# Mutating a minibinder against phosphoribosyl-ATP pyrophosphatase

The target is phosphoribosyl-ATP pyrophosphatase from Burkholderiales.

Target sequence: MTHDSLSPVAAPAVHSGDALARLAAVIESRKPANGGDADKSYVARLLHKGPDAFLKKIGEEATEVVMAAKDVDHGADASKLVYEVADLWFHSMIALAHYGLAPADVVAELERREGTSGIEEKALRKSLQRAAEEAQP

Starting binder sequence: MSVEDIIEAYESLDSDEAKEQFVEDLIRLIRKFKRRFKRGDEFAERLKSGGKASQSDVDTVKLAYKMELGNFYLQLSLLPRGTLDFDEDDLE

Structure prediction before any mutation:
């Protein structure tokens, strides 16, 4: 069965590098110091209320990610998981902004970890070589 | 947090306005978590009707309830600060 509809849901895309940068800039603009209007913007409201408000959302969204993943295991559309992870990332980005950080800082840390996983890459190359040798007559 | 802890927190507030806000927020928090626990119940039912529940599925249902309970008690402990945010459904 070919199922072509695994595209992300039409909700704001968190997966694109350009989209993450644009969203980070919007979040930054919603800070009280930058004139964010708590009456007109959800992000501004959370940033105005302070860390208790947006940090508790991370806990809530983590719970929803757990449930969504199991729902997908039981046949729900994979977009349900994407939706909940997007909410988790979104509120995590609000937290980053409050502490003077951005998604680029997270990417830099992940890239640092990738550099330290050369042992894993070597192990992968060994596994591929072994599989190729085992496939020869 | 016990009922006694909630009453003590309420009585320690230094104005009638703060006390009124505390009661409004407590009601909103209870309403919010009644909805969230109901979603947890619906989640448990989906796993049962969708097929045979594995031990991993049962453990995940228990985990989700524990996480929601943790979310509830955390937010209950924040109530006296007046820093919680409530969405449109919570305001009704």
């Amino acid at each position: 069965m070919t199922h072509d509809s695994l595209s992300p849901v039409a909700a704001p895309a968190v997966h694109s590098g350009d989209a993450l940068a644009r969203l980070a800039a919007v979040i930054e603009s919603r800070k009280p110091a930058n004139g964010g209007d708590a009456d007109k913007s959800y992000v501004a409201r959370l940033l105005h209320k302070g860390p208790d408000a947006f940090l508790k959302k991370i806990g809530e969204e983590a719970t929803e990610v757990v449930m969504a993943a199991k729902d997908v295991d039981h046949g729900a559309d994979a977009s349900k998981l994407v939706y909940e992870v997007a909410d988790l990332w979104f509120h995590s980005m609000i937290a980053l902004a409050h502490y003077g950080l951005a998604p680029a800082d997270v990417v830099a840390e992940l890239e640092r970890r990738e550099g330290t996983s050369g042992i894993e890459e070597k192990a992968l190359r060994k596994s591929l070589q072994r599989a190729a040798e085992e496939a020869q007559p | 947090m016990s009922v006694e802890d909630i009453i003590e927190a309420y009585e320690s507030l230094d104005s009638d306005e703060a006390k009124e806000q505390f009661v409004e927020d407590l009601i909103r928090l209870i309403r919010k978590f009644k909805r969230r626990f109901k979603r947890g119940d619906e989640f448990a039912e989906r796993l049962k009707s969708g097929g045979k529940a594995s031990q991993s599925d049962v453990d995940t249902v228990k985990l989700a309830y524990k996480m929601e309970l943790g979310n509830f008690y955390l937010q209950l402990s924040l109530l006296p600060r007046g820093t919680l945010d409530f969405d449109e459904d919570d305001l009704e």

Every structure and binding outcome here is predicted by computation, and none is measured.

## 1. L47Q

Problem: The starting binder is our reference. Its L47, in helix 2, rests against target K70 and H74. What does L47Q do?

Solution: The mutation is predicted to be strongly deleterious, and no reliable binding arrangement emerges. Polar glutamine probably covers the lysine's hydrocarbon stem and the histidine ring less well than leucine.

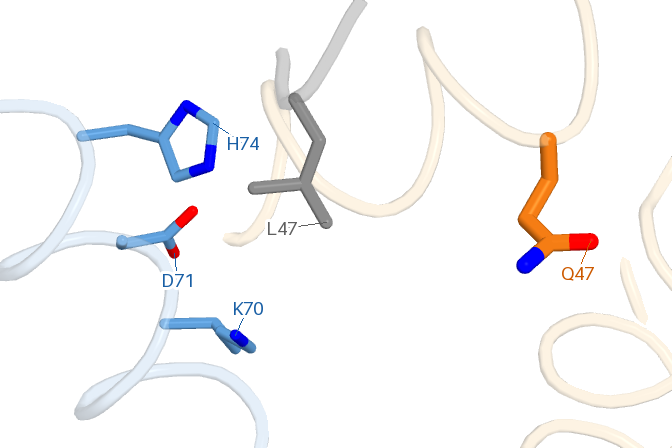
L47Q overlaid on the reference pose near target K70 and H74, with the old side chain gray, the new one orange and target residues blue. Throughout, dashed lines are the polar contacts of just the one model drawn; only those that persist from model to model count as bonds in the text.

## 2. L47E/F86Y

Problem: L47E/F86Y places an acid beside target K70 and H74, and adds a hydroxyl to a loop residue that grazes target R45. How does this pair fare?

Solution: The prediction is strongly deleterious, with the binder's placement uncertain. Losing the nonpolar leucine would explain both mutants at position 47, although F86Y may contribute.

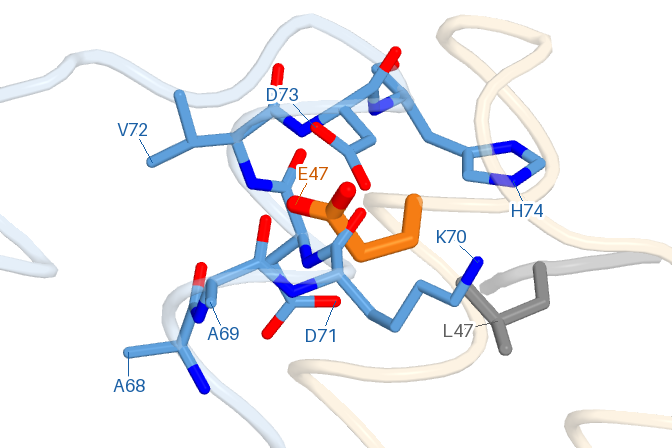
L47E superimposed on the reference pose beside target K70, D71 and H74.

## 3. K52M

Problem: Binder K52, in a loop, only brushes target H74. Does removing its charge with K52M matter?

Solution: It is predicted to be highly deleterious, leaving no dependable model of the complex. So slight a contact does not explain the result.

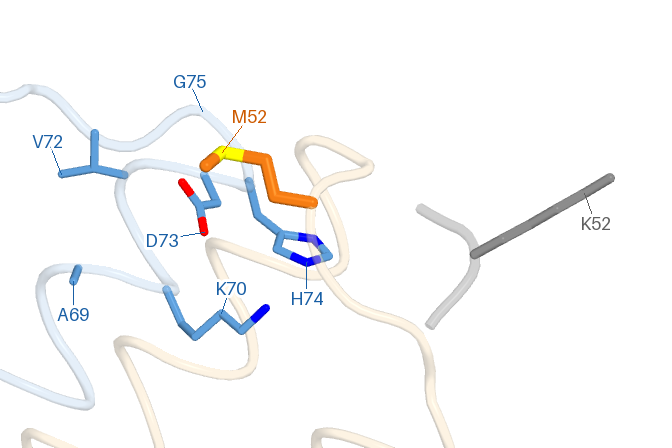
K52M laid over the reference pose near target D73, H74 and G75.

## 4. L91E

Problem: L91, in the binder's terminal loop, makes no lasting contact with the target. What follows from L91E?

Solution: This mutation is predicted to be beneficial, and the mutant becomes the reference. E91 has no steady partner either, but binder D85 gains packing and a salt bridge with target K49. The extra acid may shift the tail toward this basic patch.

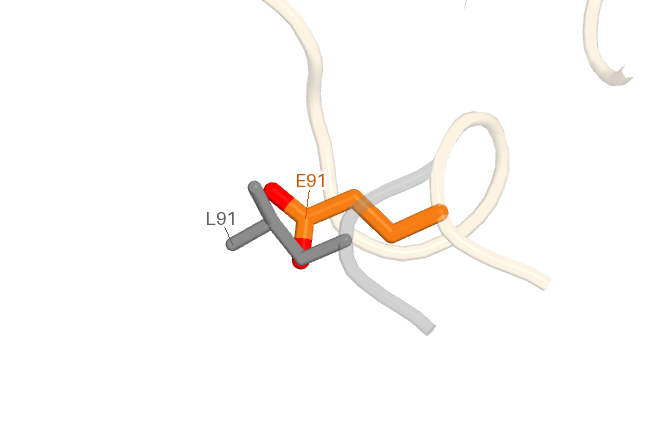
L91E, with no target residue near enough to draw.

## 5. E8K

Problem: Binder E8, in helix 1, has no steady target contact. What happens when E8K reverses its charge?

Solution: A neutral effect is predicted, so the reference stands. K8 also stays off the interface, which probably explains the tolerance, though binder D57 stops packing against target H74.

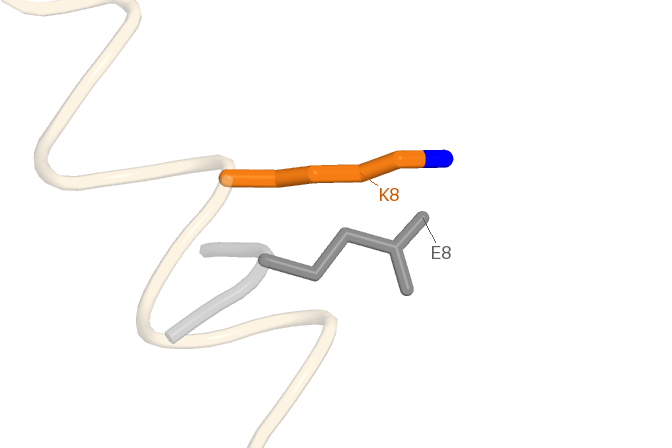
E8K, with no target residue in drawing range.

## 6. R46K

Problem: R46, in binder helix 2, forms a salt bridge with target D71 while lying near the like charge of target K80. R46K keeps the positive charge. Is it equivalent?

Solution: The exchange is predicted to be deleterious. K46 hardly reaches D71. Binder D85 also loses its packing and bridge with target K49, while binder D57 gains packing against target K70. Arginine's longer reach and broad charged group seem to suit this site.

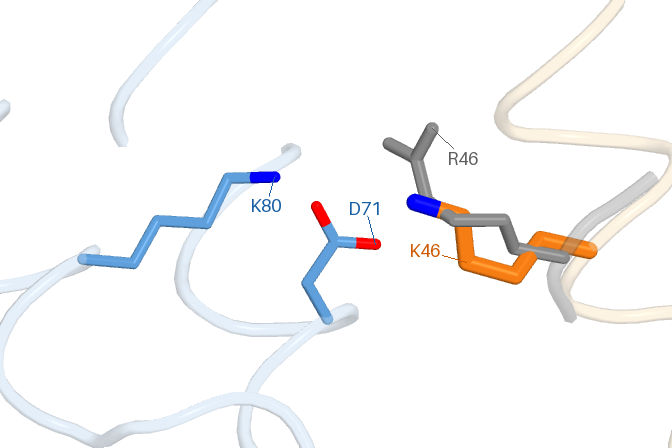
R46K beside target D71 and K80.

## 7. E68A

Problem: E68, in binder helix 3, lies against target T63. What does trimming it with E68A do?

Solution: The predicted effect is severely deleterious, and the binder cannot be placed with confidence. Alanine may be too short to maintain the packing, though that alone hardly explains so large an effect.

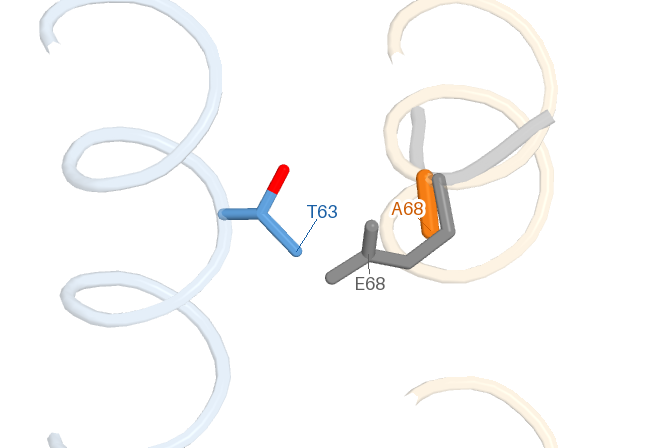
E68A next to target T63.

## 8. F43Q/D57E

Problem: F43, in binder helix 2, covers target M67, K70 and D71. D57, in helix 3, salt-bridges to target K70 and both packs against and hydrogen-bonds to target H74. What should we expect of F43Q/D57E?

Solution: Together they are predicted to be strongly deleterious, with no trustworthy pose. Either losing the aromatic surface or lengthening the acid could disturb the fit around K70, and this mutant cannot separate them.

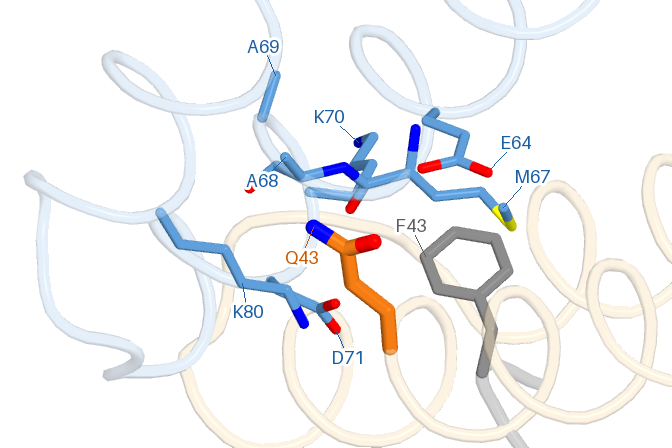
F43Q overlaid on the reference pose near target M67, K70 and D71.

## 9. N71Q

Problem: N71, in binder helix 3, hydrogen-bonds to target T63 and touches target E60. N71Q extends its amide by one methylene. What is the result?

Solution: The longer residue is predicted to be deleterious. Q71 gives up those contacts and settles against target G59, suggesting that the hydrogen bond depends on asparagine's length.

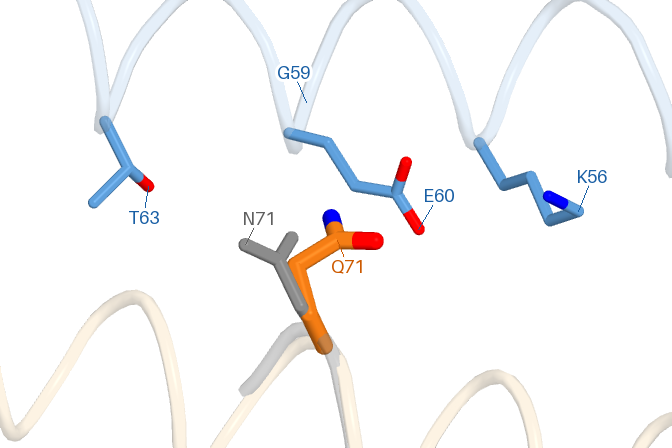
N71Q among target G59, E60 and T63.

## 10. G40V

Problem: G40, in binder helix 2, makes only marginal contact with target M67. How does the site respond to G40V?

Solution: Valine is predicted to be strongly beneficial, and it joins L91E in the reference. V40 packs against target M67, and binder D87 gains a salt bridge with target K57. The nonpolar side chain plausibly fills a gap, and replacing flexible glycine may also steady the helix.

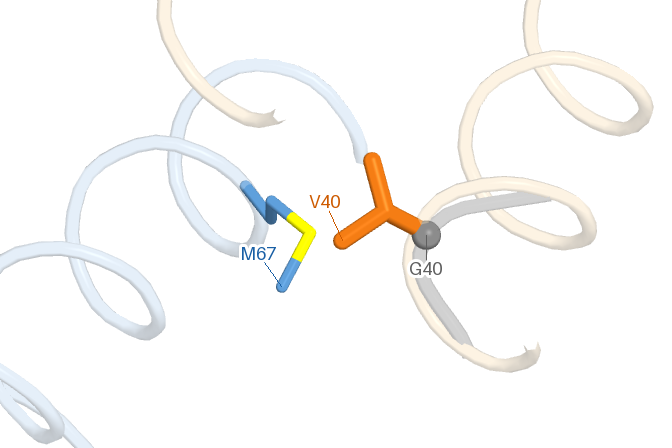
G40V beside target M67.

## 11. D85T/D87L

Problem: In the binder's tail, D85 salt-bridges to target R45 and K49, packs against them and L46, and makes a backbone hydrogen bond to target K56. Binder D87 pairs with target K57. What does D85T/D87L do?

Solution: The pair is predicted to be deleterious. T85 keeps the K49 packing and the backbone bond, and L87 lies against target L46, K49 and K57, but both positions lose their salt bridges. Binder L84 also releases target K49 and K56. Binder E88, D89 and D90 form bridges with target R45, K57 and K56, respectively, yet this rearrangement apparently does not compensate.

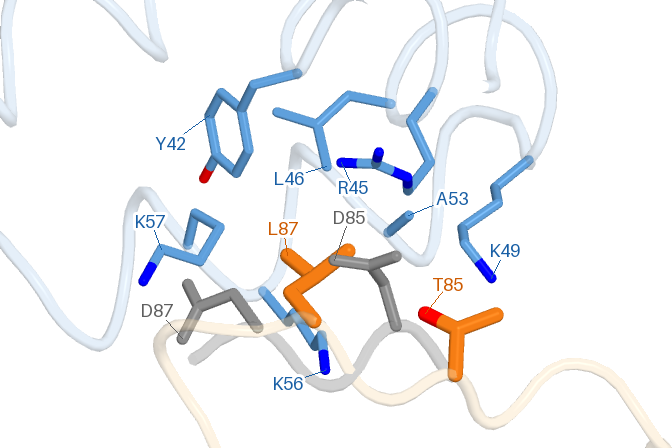
D85T/D87L near target R45, L46, K49, K56 and K57.

## 12. D5E

Problem: D5, in binder helix 1, has no persistent target partner. Does D5E make a difference?

Solution: The mutation is predicted to be neutral and is not kept. Binder R36 gains a hydrogen bond to the backbone of target E60, but E5 remains unengaged. A similar acid away from the interface presumably changes little.

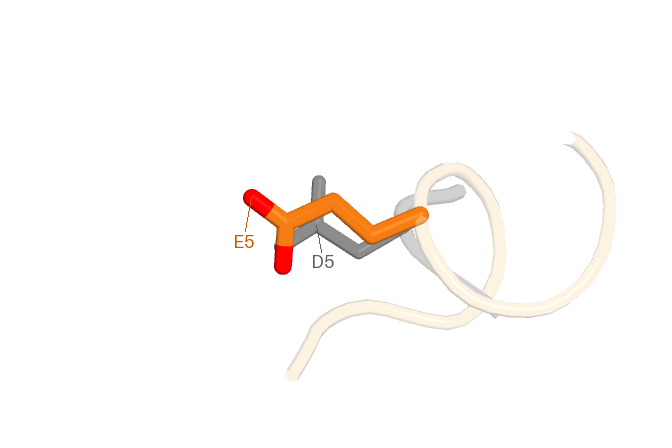
D5E, with no target residue close enough to show.

## 13. K32L/F43L

Problem: K32, in binder helix 2, bridges to target E60 but sits near positively charged target K56. Binder F43 spans target M67, K70 and D71. How does K32L/F43L compare?

Solution: A deleterious effect is predicted. L32 merely skims K56 and E60, and L43 retains only target M67. Binder N71 loses its packing against target E60 and binder D87 its bridge, although binder R36 and Q75 gain hydrogen bonds. The lost bridges and smaller covering surface may outweigh any relief of repulsion, but neither mutation is tested alone.

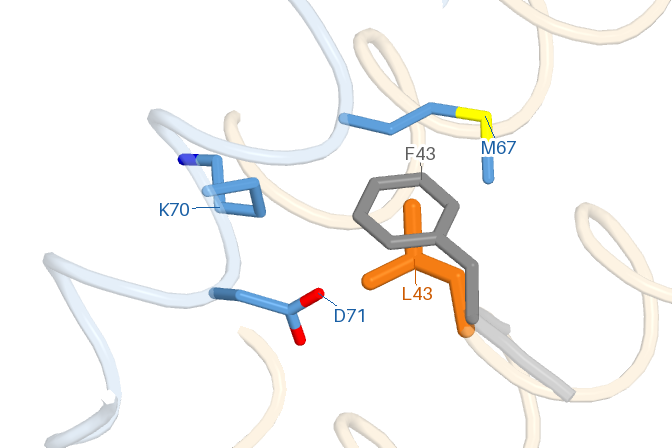
F43L near target M67, K70 and D71.

## 14. A64V/L74F

Problem: In binder helix 3, A64 touches target M67 and L74 touches target K56. What comes of enlarging both with A64V/L74F?

Solution: The combination is predicted to be beneficial and enters the reference. V64 reaches target V66 as well as M67, while F74 stays against K56. Packing is lost between binder V40 and target M67, and between binder D85 and target L46. Fuller nonpolar coverage from helix 3 is a plausible cause, though the credit cannot be divided.

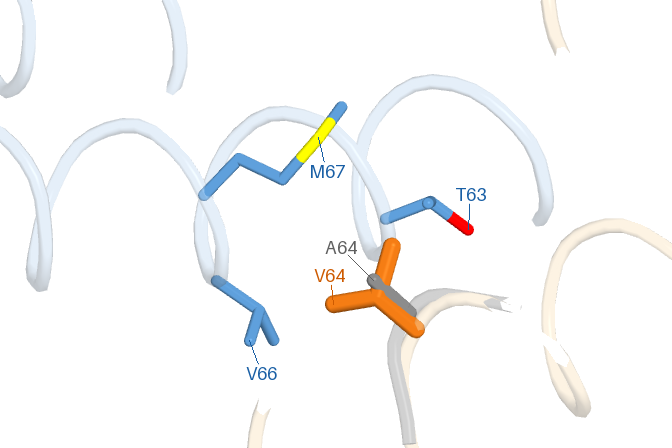
A64V beside target T63, V66 and M67.

## 15. S56K/N71A

Problem: Binder S56 and N71, both in helix 3, hydrogen-bond to target K70 and T63, respectively. What does S56K/N71A bring?

Solution: This mutant is predicted to be highly deleterious. The new lysine scarcely meets target K70, A71 has no lasting contact, and binder L84 loses its hold on target K49 and K56. The missing hydrogen bonds, perhaps with repulsion between lysines, are the likely cause.

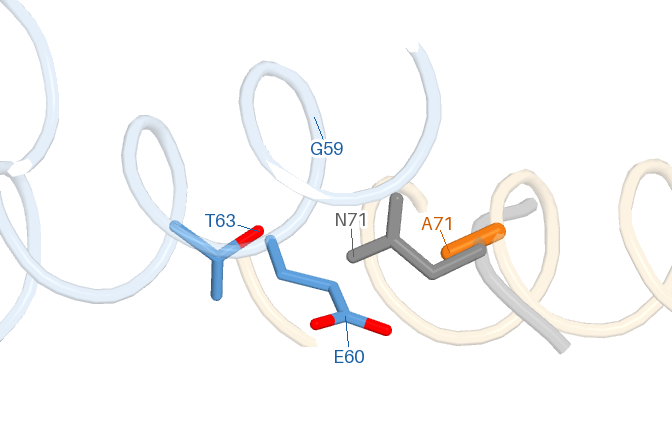
N71A near target G59, E60 and T63.

## 16. R46T

Problem: Binder R46 still bridges to target D71, close to target K80. What happens when R46T makes it small and uncharged?

Solution: Threonine is predicted to be deleterious, so the reference is unchanged. T46 makes no steady target contact. As with R46K, reaching D71 appears to matter more than any repulsion from K80.

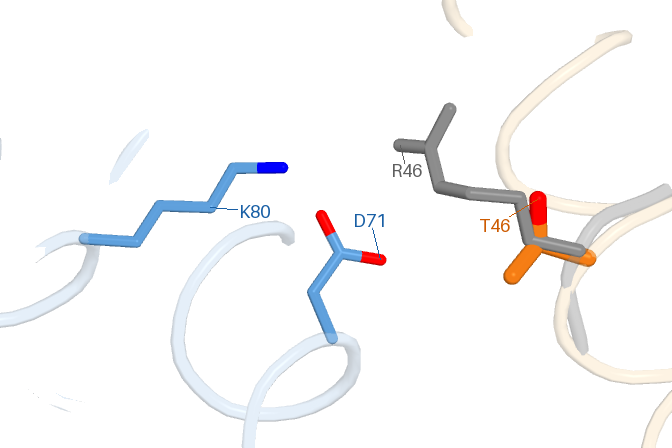
R46T with target D71 and K80.

## What the predictions favor

The best design is mutant 14, which carries G40V/A64V/L74F/L91E. Together these mutations are predicted to be strongly beneficial relative to the start, and the interface is modelled with confidence.

Final binder sequence: MSVEDIIEAYESLDSDEAKEQFVEDLIRLIRKFKRRFKRVDEFAERLKSGGKASQSDVDTVKLVYKMELGNFYFQLSLLPRGTLDFDEDDEE

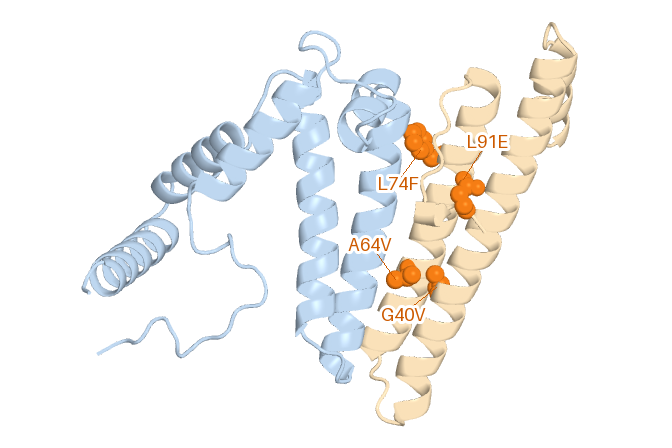
The final complex, with the target pale blue, the binder pale orange and the side chains that differ from the start as orange spheres.

The predictions favor nonpolar cover over target V66, M67, K70 and H74. The binder supplies it with leucine at 47, an aromatic ring at 43 and valine at 64, the last tested only alongside F74. Valine is also preferred to glycine at 40, although its direct contact does not persist.

Around this patch, they favor polar side chains of matching reach: binder R46 for target D71, and binder N71 for target T63. Binder S56 and D57 engage target K70, and binder K32 and R36 pair with target E60 and E64, though their individual contributions are untested. An acidic tail, including D85, D87 and E91, appears to suit the basic region around target R45, K49 and K57.

The changes to avoid are polar residues at binder position 47, shorter ones at 46, a different length at 71, and removing the acids at 85 and 87 together. The predictions also favor keeping binder K52 and E68, whose importance is not evident from their contacts.